# Reading an antibody interface, one replacement at a time

Our target is a protein from *Photorhabdus luminescens* subsp. *laumondii* TTO1, encoded in genome segment 17/17; the sequence shown may be a single domain.

Target sequence: MINEQDIYERIKQVLANAPRNQYTAELHLQMIKYADELKNITAKDFCEGVGLTQSFGTEFSKMRNLTQRLKTAGLNTDLL

Starting antibody Fv, heavy chain (HC) and light chain (LC), each numbered sequentially: VH: QVQLVQSGAEVKKPGSSVKVSCKASGGTSIYSAVGWVRQAPGQGLEWMGVIKLINGAADYPQRFQGRVTITADESTATAYMELRSLRSDDTAVYYCARTPENNVGPDIYAYWGQGTLVTVSS VL: DIQMTQSPSSLSASVGDRVTITCRASDMVYRFLNWYQHKPGEAPKLLIYSASYLQTGVPSRFSGSGSGTDFTLTINNLQPEDFATYYCQQDYSEYISFGGGTKVEIK

Predicted structure:
Amino acid sequence: MINEQDIYERIKQVLANAPRNQYTAELHLQMIKYADELKNITAKDFCEGVGLTQSFGTEFSKMRNLTQRLKTAGLNTDLL
Amino acid sequence: QVQLVQSGAEVKKPGSSVKVSCKASGGTSIYSAVGWVRQAPGQGLEWMGVIKLINGAADYPQRFQGRVTITADESTATAYMELRSLRSDDTAVYYCARTPENNVGPDIYAYWGQGTLVTVSS
Amino acid sequence: DIQMTQSPSSLSASVGDRVTITCRASDMVYRFLNWYQHKPGEAPKLLIYSASYLQTGVPSRFSGSGSGTDFTLTINNLQPEDFATYYCQQDYSEYISFGGGTKVEIK
Repeated sequence: MINEQDIYERIKQVLANAPRNQYTAELHLQMIKYADELKNITAKDFCEGVGLTQSFGTEFSKMRNLTQRLKTAGLNTDLL
Repeated sequence: QVQLVQSGAEVKKPGSSVKVSCKASGGTSIYSAVGWVRQAPGQGLEWMGVIKLINGAADYPQRFQGRVTITADESTATAYMELRSLRSDDTAVYYCARTPENNVGPDIYAYWGQGTLVTVSS
Repeated sequence: DIQMTQSPSSLSASVGDRVTITCRASDMVYRFLNWYQHKPGEAPKLLIYSASYLQTGVPSRFSGSGSGTDFTLTINNLQPEDFATYYCQQDYSEYISFGGGTKVEIK
């Protein structure tokens, strides 16, 4: 299991490489991809770790809460 | 804090090119982006483009596509904006701007250079 | 491209007044909206990011609100140093754009 600092660095790289018009979509996908690994992380710590403004804290909570239902519906987070 | 220092004012003839430099100090990050914004006399702020430092990808508005090139040299912490085929209506103050070190997100321009006046006259 | 329309283009107000400036995007920008202050002879200064978050060092008399397409910058208790032109800027699209500016003049 990778640690949370490694996850933040991976997310930073994906976001920095994302086309500008895909930034929000990519951010949401990354939150879903790592929801299980970050289940005990506060929205504040997530934003600080990735380097996001705190305005994204609510989005992190939403994506994490949605992930189990998406997985039950067939989403494979390893492919994200 | 990050400080941005731009190259000095320039006077150019129509048809020529100008290259403005923007050197960062006080810590840099590959996760930042550097944007370029100009203001012509009596006009508002006009975005000219941006470069992502992590991969060198640049984006330009359609009106500047083909005339502007934005580059960066990581080893010197310096970004450059080159504007070609200058016209008199390119007379403006040109600013570089940078996103925060820990903000890999949208283009929130928290740090600004002092501006470079480029005058284009025959 | 997303066009940003600011209103009014200029206004005059007295010290102590409450000033409201609006910004409308031609398409959805969610909360990807920033506000800048620009004084003659100075570089622009970030005031508000992500629609409503106050940048460090900015006085609390400045506030931002809105989401989607309609946004507002409010200056409470207007001070002489608030004489400036104010710009909104969206950073949702791959093509960033600024509003046309609102010049605030203090009597």

Every structure and every outcome here is computed by a structure prediction model, and none has been confirmed by experiment.

## Round 1: HC p.Tyr31Ser

We begin in CDR-H1, with serine replacing HC Tyr31. Predicted binding is weaker, so the starting design remains the reference. There, Tyr31 hydrogen-bonds to target Glu9 and lies against Glu9, Lys12 and Gln13. The model gives no reliable placement for the serine. A likely reason is size: serine keeps a hydroxyl but loses the aromatic ring that covers this helix.

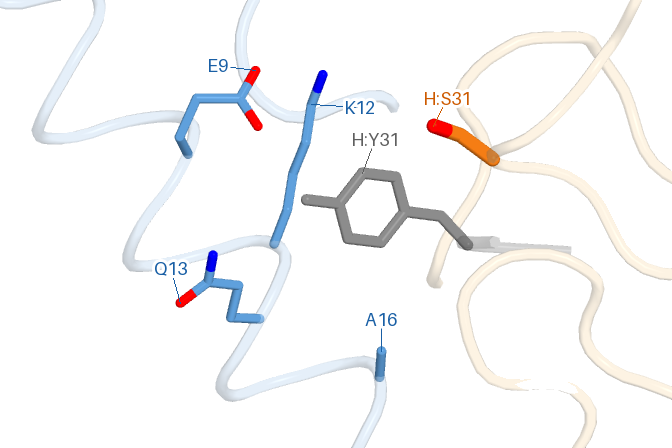
Close-up of HC p.Tyr31Ser, with the old side chain in gray, the new one in orange, and target Glu9, Lys12, Gln13 and Ala16 in blue. Throughout, dashed lines are the polar contacts of just the one model drawn; the discussion ignores those that don't recur across predictions.

## Round 2: HC p.Ile54Val

Now CDR-H2, where valine replaces HC Ile54. This comes out behind in the prediction, and the reference stays. Ile54 rests against target Ala16, a small nonpolar helix residue. Valine is also nonpolar but slightly smaller, so it may fill the space less well. Its own contacts can't be read with confidence.

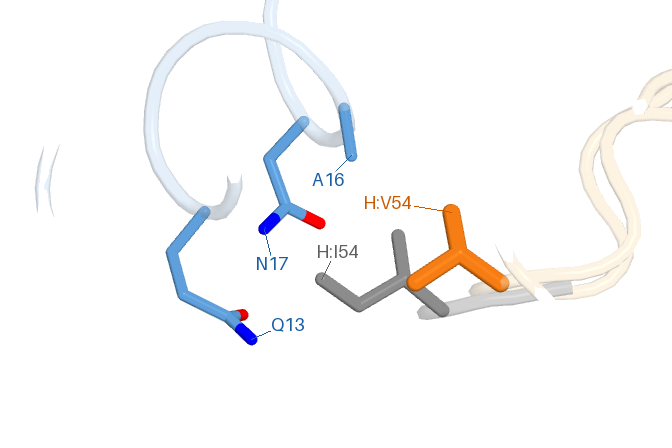
Close-up of HC p.Ile54Val beside target Gln13, Ala16 and Asn17.

## Round 3: HC p.Asn55Asp with HC p.Asn103Gly

Two replacements arrive together, one in CDR-H2 and one in CDR-H3. The pair is predicted to be harmful and is not kept. In the reference, Asn55 hydrogen-bonds to target Asn17, while Asn103 pairs backbone to backbone with target Gly51. Aspartate brings a negative charge and glycine removes a side chain; either could matter, and this round cannot separate them. The pose is too uncertain to help.

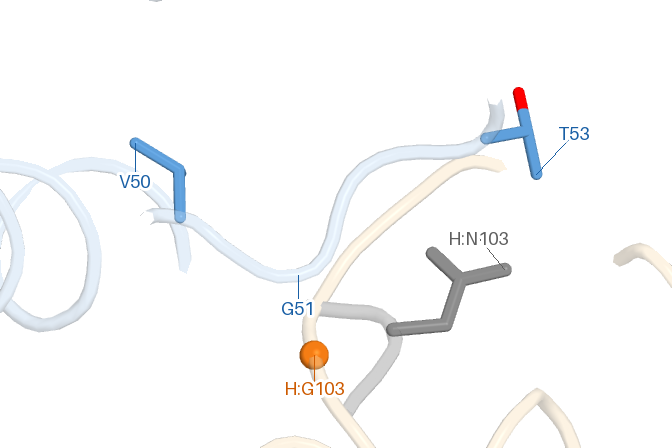
Close-up of HC p.Asn103Gly beside target Val50, Gly51 and Thr53.

## Round 4: HC p.Asp107Glu with LC p.Tyr49Gly

Another pair: glutamate for HC Asp107 in CDR-H3, and glycine for LC Tyr49 in the light-chain framework. The combination is computed to be unfavorable, so the reference is unchanged. Asp107 forms a salt bridge with target Arg20, and Tyr49 lies against target Thr53. Glutamate keeps the charge, whereas glycine discards a whole aromatic side chain. That makes the glycine a plausible culprit, but the round doesn't isolate it, and the new contacts are unresolved.

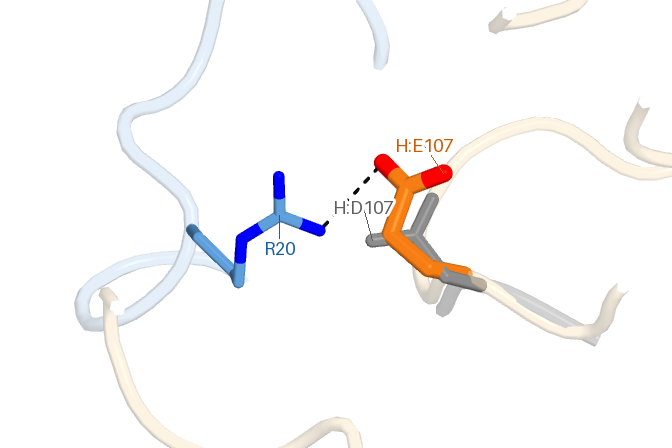
Close-up of HC p.Asp107Glu beside target Arg20.

## Round 5: HC p.Lys52Phe with LC p.Phe32His

Here phenylalanine replaces HC Lys52 in CDR-H2, and histidine replaces LC Phe32 in CDR-L1. Together they weaken predicted binding, and neither is carried forward. Lys52's side chain hydrogen-bonds to the backbone of target Ala18; Phe32 packs among target Tyr23, Thr24 and Phe56. The first replacement gives up a polar, charged group and the second makes a greasy contact more polar. Both changes look ill-suited to those contacts, though their shares of the loss are unknown.

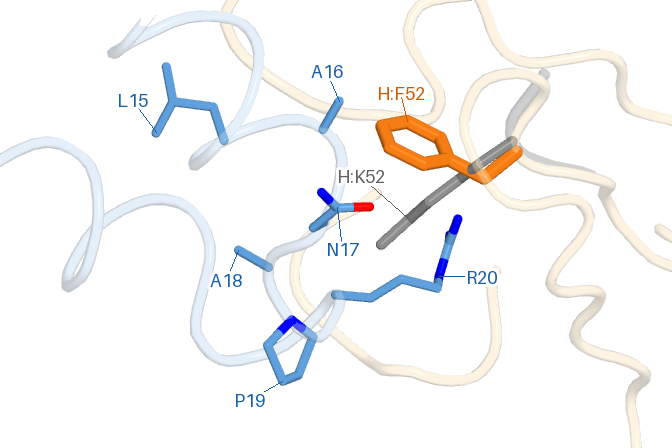
Close-up of HC p.Lys52Phe beside target Leu15, Ala16, Asn17, Ala18, Pro19 and Arg20.

## Round 6: HC p.Ile54Pro

We return to HC Ile54 in CDR-H2, this time with proline. It too falls behind the reference in the prediction, and isoleucine stays. The contact at stake is again the one with target Ala16. Proline is smaller than isoleucine and more rigid, which may cost some of that nonpolar contact. With no dependable pose for the variant, this remains an inference.

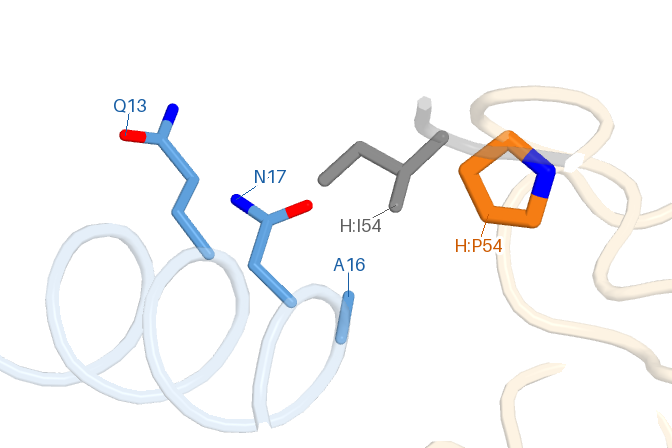
Close-up of HC p.Ile54Pro beside target Gln13, Ala16 and Asn17.

## Round 7: HC p.Asn103Leu

At HC position 103 in CDR-H3, leucine now replaces asparagine, alone. Predicted binding is stronger, and the leucine design becomes the reference. The backbone pairing with target Gly51 is no longer seen; instead, the leucine side chain packs against target Leu52 and Thr53. HC Tyr31 also reaches target Ala16. The gain probably reflects a nonpolar side chain meeting a partly nonpolar surface.

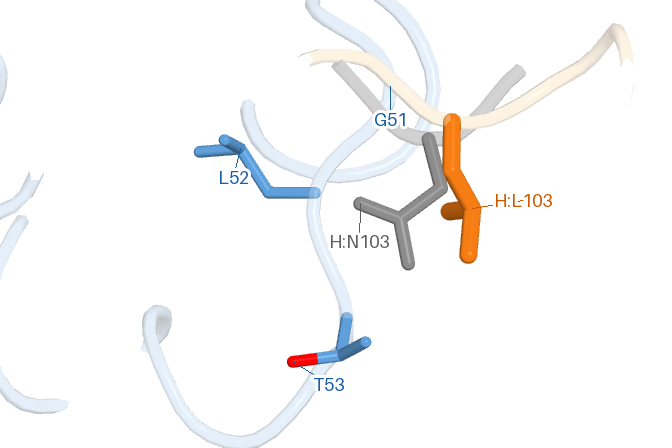
Close-up of HC p.Asn103Leu beside target Gly51, Leu52 and Thr53.

## Round 8: HC p.Pro106Leu with LC p.Ser50Asp

Next, leucine replaces HC Pro106 in CDR-H3 while aspartate replaces LC Ser50 in CDR-L2. The pair comes out far ahead in the prediction, and both are carried forward. Leu106 stays against target Tyr23, as proline did. At LC 50, serine makes only slight contact with target Thr53 and Ser55 in the previous reference, while aspartate hydrogen-bonds to both. A larger, charged side chain suits those polar partners, but the credit belongs to the pair. The gain comes despite losing the salt bridge from HC Asp107 to target Arg20.

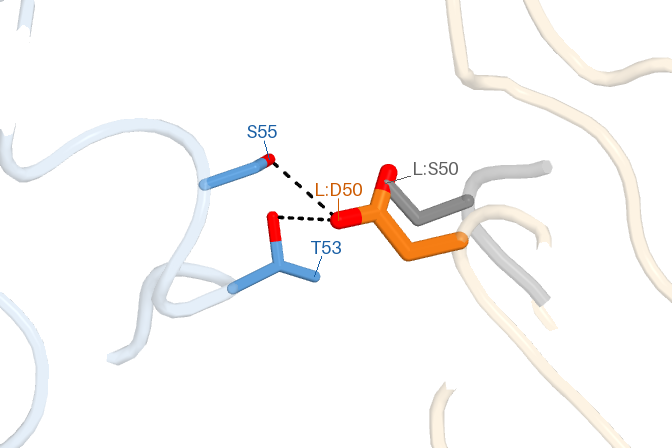
Close-up of LC p.Ser50Asp beside target Thr53 and Ser55.

## Round 9: HC p.Lys52Arg

Back in CDR-H2, arginine replaces HC Lys52. It is predicted to be harmless, neither ahead nor behind, and lysine stays in the reference. Lysine's hydrogen bond to the backbone of target Ala18 gives way to light touches on Ala16 and Arg20. Both side chains are long and positively charged, which may be why the swap is tolerated.

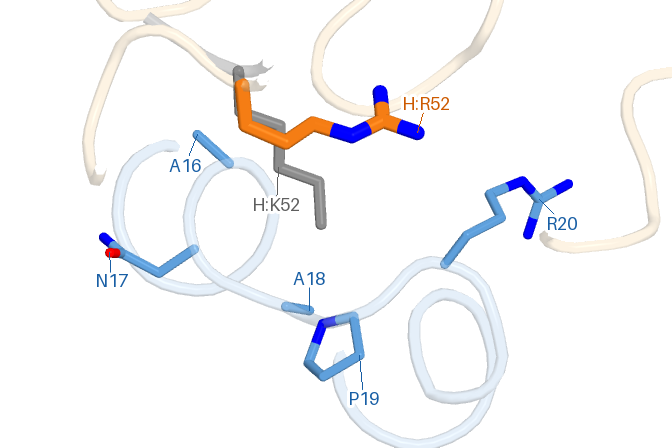
Close-up of HC p.Lys52Arg beside target Ala16, Asn17, Ala18, Pro19 and Arg20.

## Round 10: LC p.Asp91Tyr

In CDR-L3, tyrosine replaces LC Asp91. The change is computed to be favorable, and it joins the reference. The curious part is that Tyr91 has little contact with the target: the backbone hydrogen bond that Asp91 makes to target Arg20 disappears. Elsewhere, HC Asp59 gains a salt bridge with Arg20, and HC Leu106 now packs on target Leu52, while HC Tyr31 and Ile54 lose some contacts. The tyrosine's own contacts don't explain the gain.

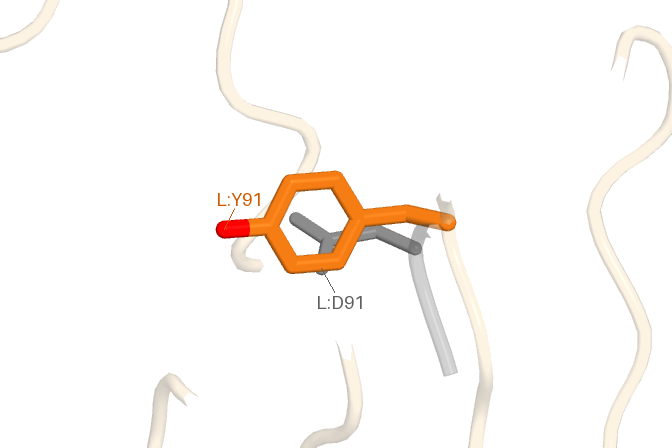
Close-up of LC p.Asp91Tyr, with no target residue close enough to be drawn.

## Round 11: HC p.Leu103Pro

Proline replaces HC Leu103 in CDR-H3. Predicted binding is far weaker, so leucine remains. In the reference, Leu103 packs on target Leu52 and Thr53. Proline is still nonpolar but smaller and more rigid, so shape may matter here as well as greasiness. The variant's pose is not trustworthy enough to show what replaces the contact.

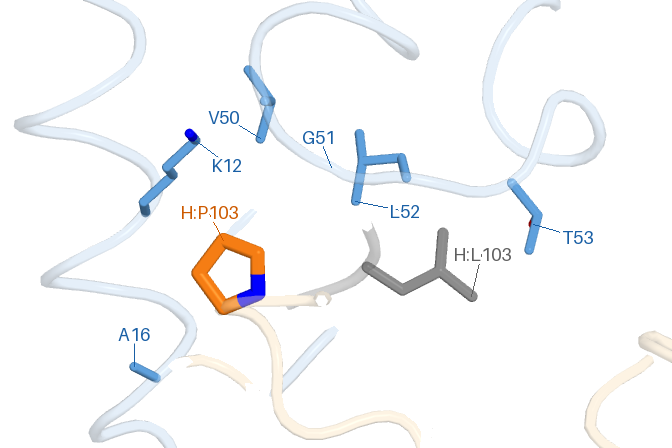
Close-up of HC p.Leu103Pro, with the variant laid onto the earlier design's pose, beside target Lys12, Ala16, Val50, Gly51, Leu52 and Thr53.

## Round 12: HC p.Lys52Arg

The same arginine replacement at HC 52 is tried again, now on the newer reference. It comes out level in the prediction once more, and lysine is kept. Here lysine hydrogen-bonds to the backbones of target Ala16 and Ala18, and arginine holds no lasting contact. HC Asp59 also loses its salt bridge with target Arg20, although LC Glu94 now packs there. These contacts seem to carry little weight in the prediction.

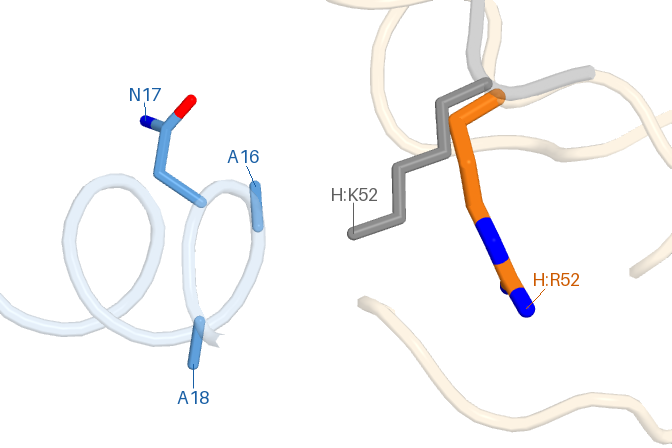
Close-up of HC p.Lys52Arg on the newer reference, beside target Ala16, Asn17 and Ala18.

## Round 13: HC p.Asp59Asn

Asparagine replaces HC Asp59, also in CDR-H2. Predicted binding is essentially unchanged, and aspartate stays. Removing the negative charge removes the salt bridge with target Arg20, and asparagine finds no stable partner. LC Glu94 swaps its backbone hydrogen bond to Arg20 for side-chain packing, which may compensate.

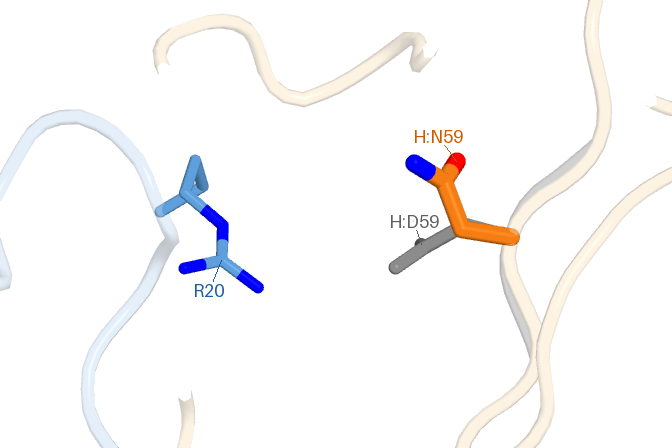
Close-up of HC p.Asp59Asn beside target Arg20.

## Round 14: HC p.Leu103Thr

Threonine now takes the place of HC Leu103. This one is predicted to be harmful, and the reference holds. Leucine's packing on target Leu52 and Thr53 shrinks to a faint touch on Gly51. Threonine is smaller and more polar, a poor substitute for nonpolar contact. The Asp59 salt bridge is lost too, but its loss made no difference in the previous round.

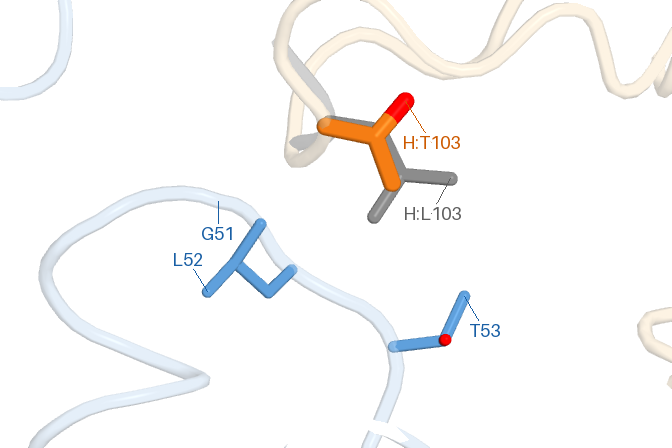
Close-up of HC p.Leu103Thr beside target Gly51, Leu52 and Thr53.

## Round 15: HC p.Asp59Glu

Glutamate replaces HC Asp59. The prediction puts it on a par with the reference, which is retained. The salt bridge with target Arg20 survives, as expected when the negative charge is kept on a slightly longer side chain.

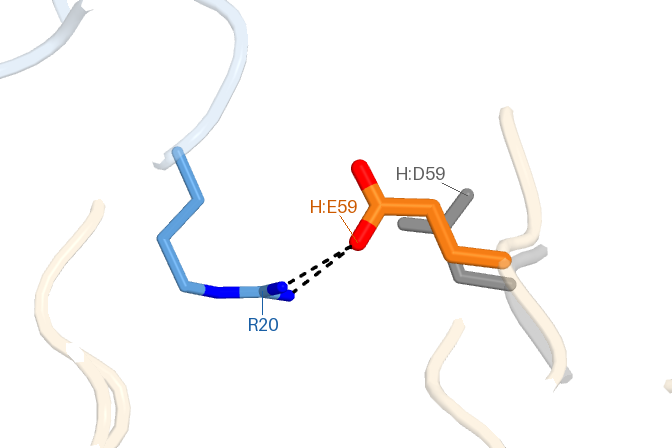
Close-up of HC p.Asp59Glu beside target Arg20.

## Round 16: LC p.Tyr92Trp

In CDR-L3, tryptophan replaces LC Tyr92. It makes no real difference to predicted binding, and tyrosine stays. One large aromatic replaces another, with only marginal contact before (target Arg20 and Asn21) and after (Arg20 and Thr24). Salt bridges from HC Asp59 and Asp107 to Arg20 vanish, yet the outcome holds.

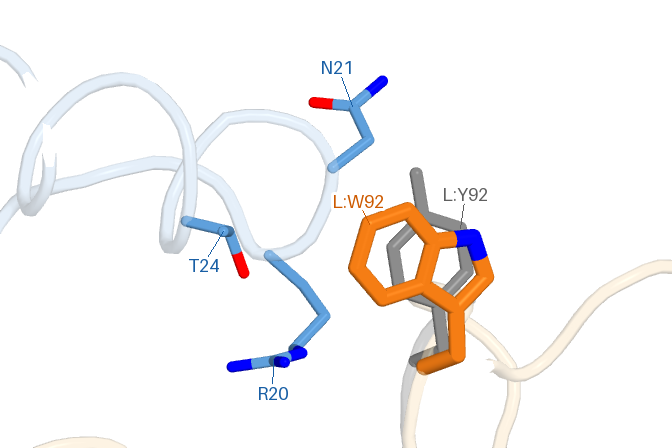
Close-up of LC p.Tyr92Trp beside target Arg20, Asn21 and Thr24.

## Round 17: HC p.Val50Ala with LC p.Tyr49Arg

A pair again: alanine for HC Val50 in CDR-H2, and arginine for LC Tyr49 in the framework. Together they are computed to be unfavorable, and the reference stands. Position 50 only grazes target Arg20 either way. Arg49 trades tyrosine's packing on target Thr53 for a hydrogen bond to Gln54, and LC Arg31 loses its hydrogen bond to Ser55. Losing the aromatic ring may hurt, but the pair leaves that unproven.

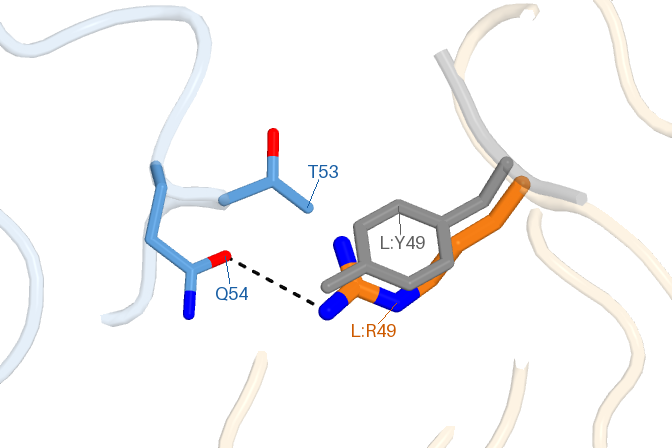
Close-up of LC p.Tyr49Arg beside target Thr53 and Gln54.

## Round 18: LC p.Tyr95His

Histidine replaces LC Tyr95 in CDR-L3. The replacement is predicted to be harmless, and tyrosine remains. Neither side chain keeps a steady contact with the target, which fits the flat result. Contacts around target Arg20 rearrange again without a visible effect.

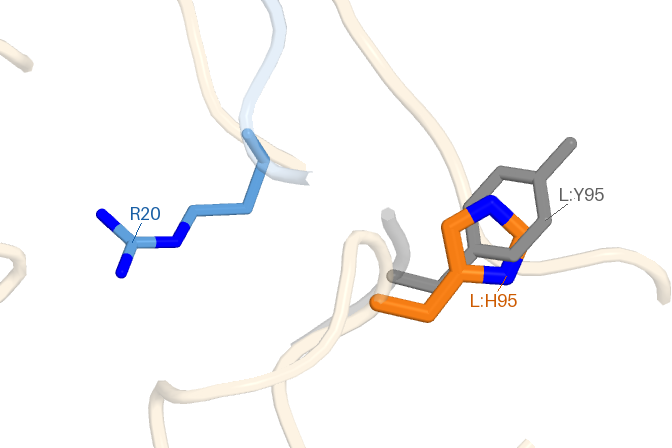
Close-up of LC p.Tyr95His beside target Arg20.

## The final design

The overall best is the reference from round 10, carrying HC p.Asn103Leu, HC p.Pro106Leu, LC p.Ser50Asp and LC p.Asp91Tyr. Its predicted binding is far stronger than the starting design's; whether it really binds is unknown.

Final sequence: VH: QVQLVQSGAEVKKPGSSVKVSCKASGGTSIYSAVGWVRQAPGQGLEWMGVIKLINGAADYPQRFQGRVTITADESTATAYMELRSLRSDDTAVYYCARTPENLVGLDIYAYWGQGTLVTVSS VL: DIQMTQSPSSLSASVGDRVTITCRASDMVYRFLNWYQHKPGEAPKLLIYDASYLQTGVPSRFSGSGSGTDFTLTINNLQPEDFATYYCQQYYSEYISFGGGTKVEIK

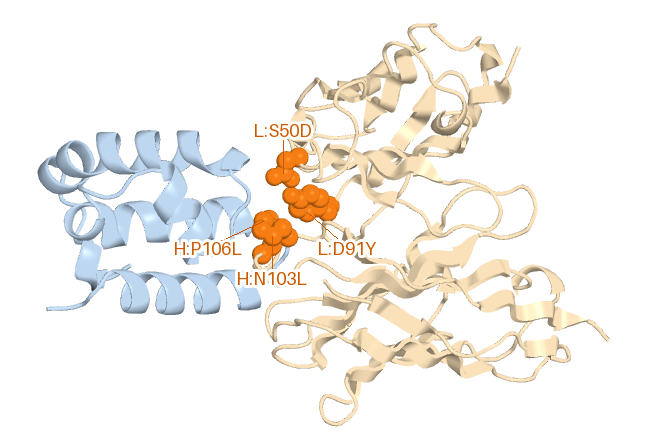
The whole final complex, with the target in pale blue, the binder in pale orange, and the side chains that differ from the start as orange spheres.

## What this target wants from a binder

The predictions favor a nonpolar CDR-H3 tip. Leucine at HC 103, against target Leu52 and Thr53, beats asparagine, threonine and especially proline; glycine also falls behind the original asparagine, but only in a pair. Leucine at HC 106 and aspartate at LC 50 look valuable together, the first against Tyr23 and the second near Thr53 and Ser55, with their shares unresolved.

Along the target helix, they favor tyrosine at HC 31 over serine, and isoleucine at HC 54 over valine or proline. An aromatic at LC 49 looks worth keeping, though both replacements there were tested in pairs. Tyrosine at LC 91 helps for reasons the contacts don't reveal.

Target Arg20 teaches caution. It attracts acidic side chains, yet HC Asp59 can become asparagine or glutamate without a predicted cost, so a salt bridge there is no guarantee of gain. HC 52 accepts lysine or arginine, and LC 92 and 95 tolerate the changes tried. What the predictions advise against is trimming or stiffening the nonpolar contacts at HC 54 and 103.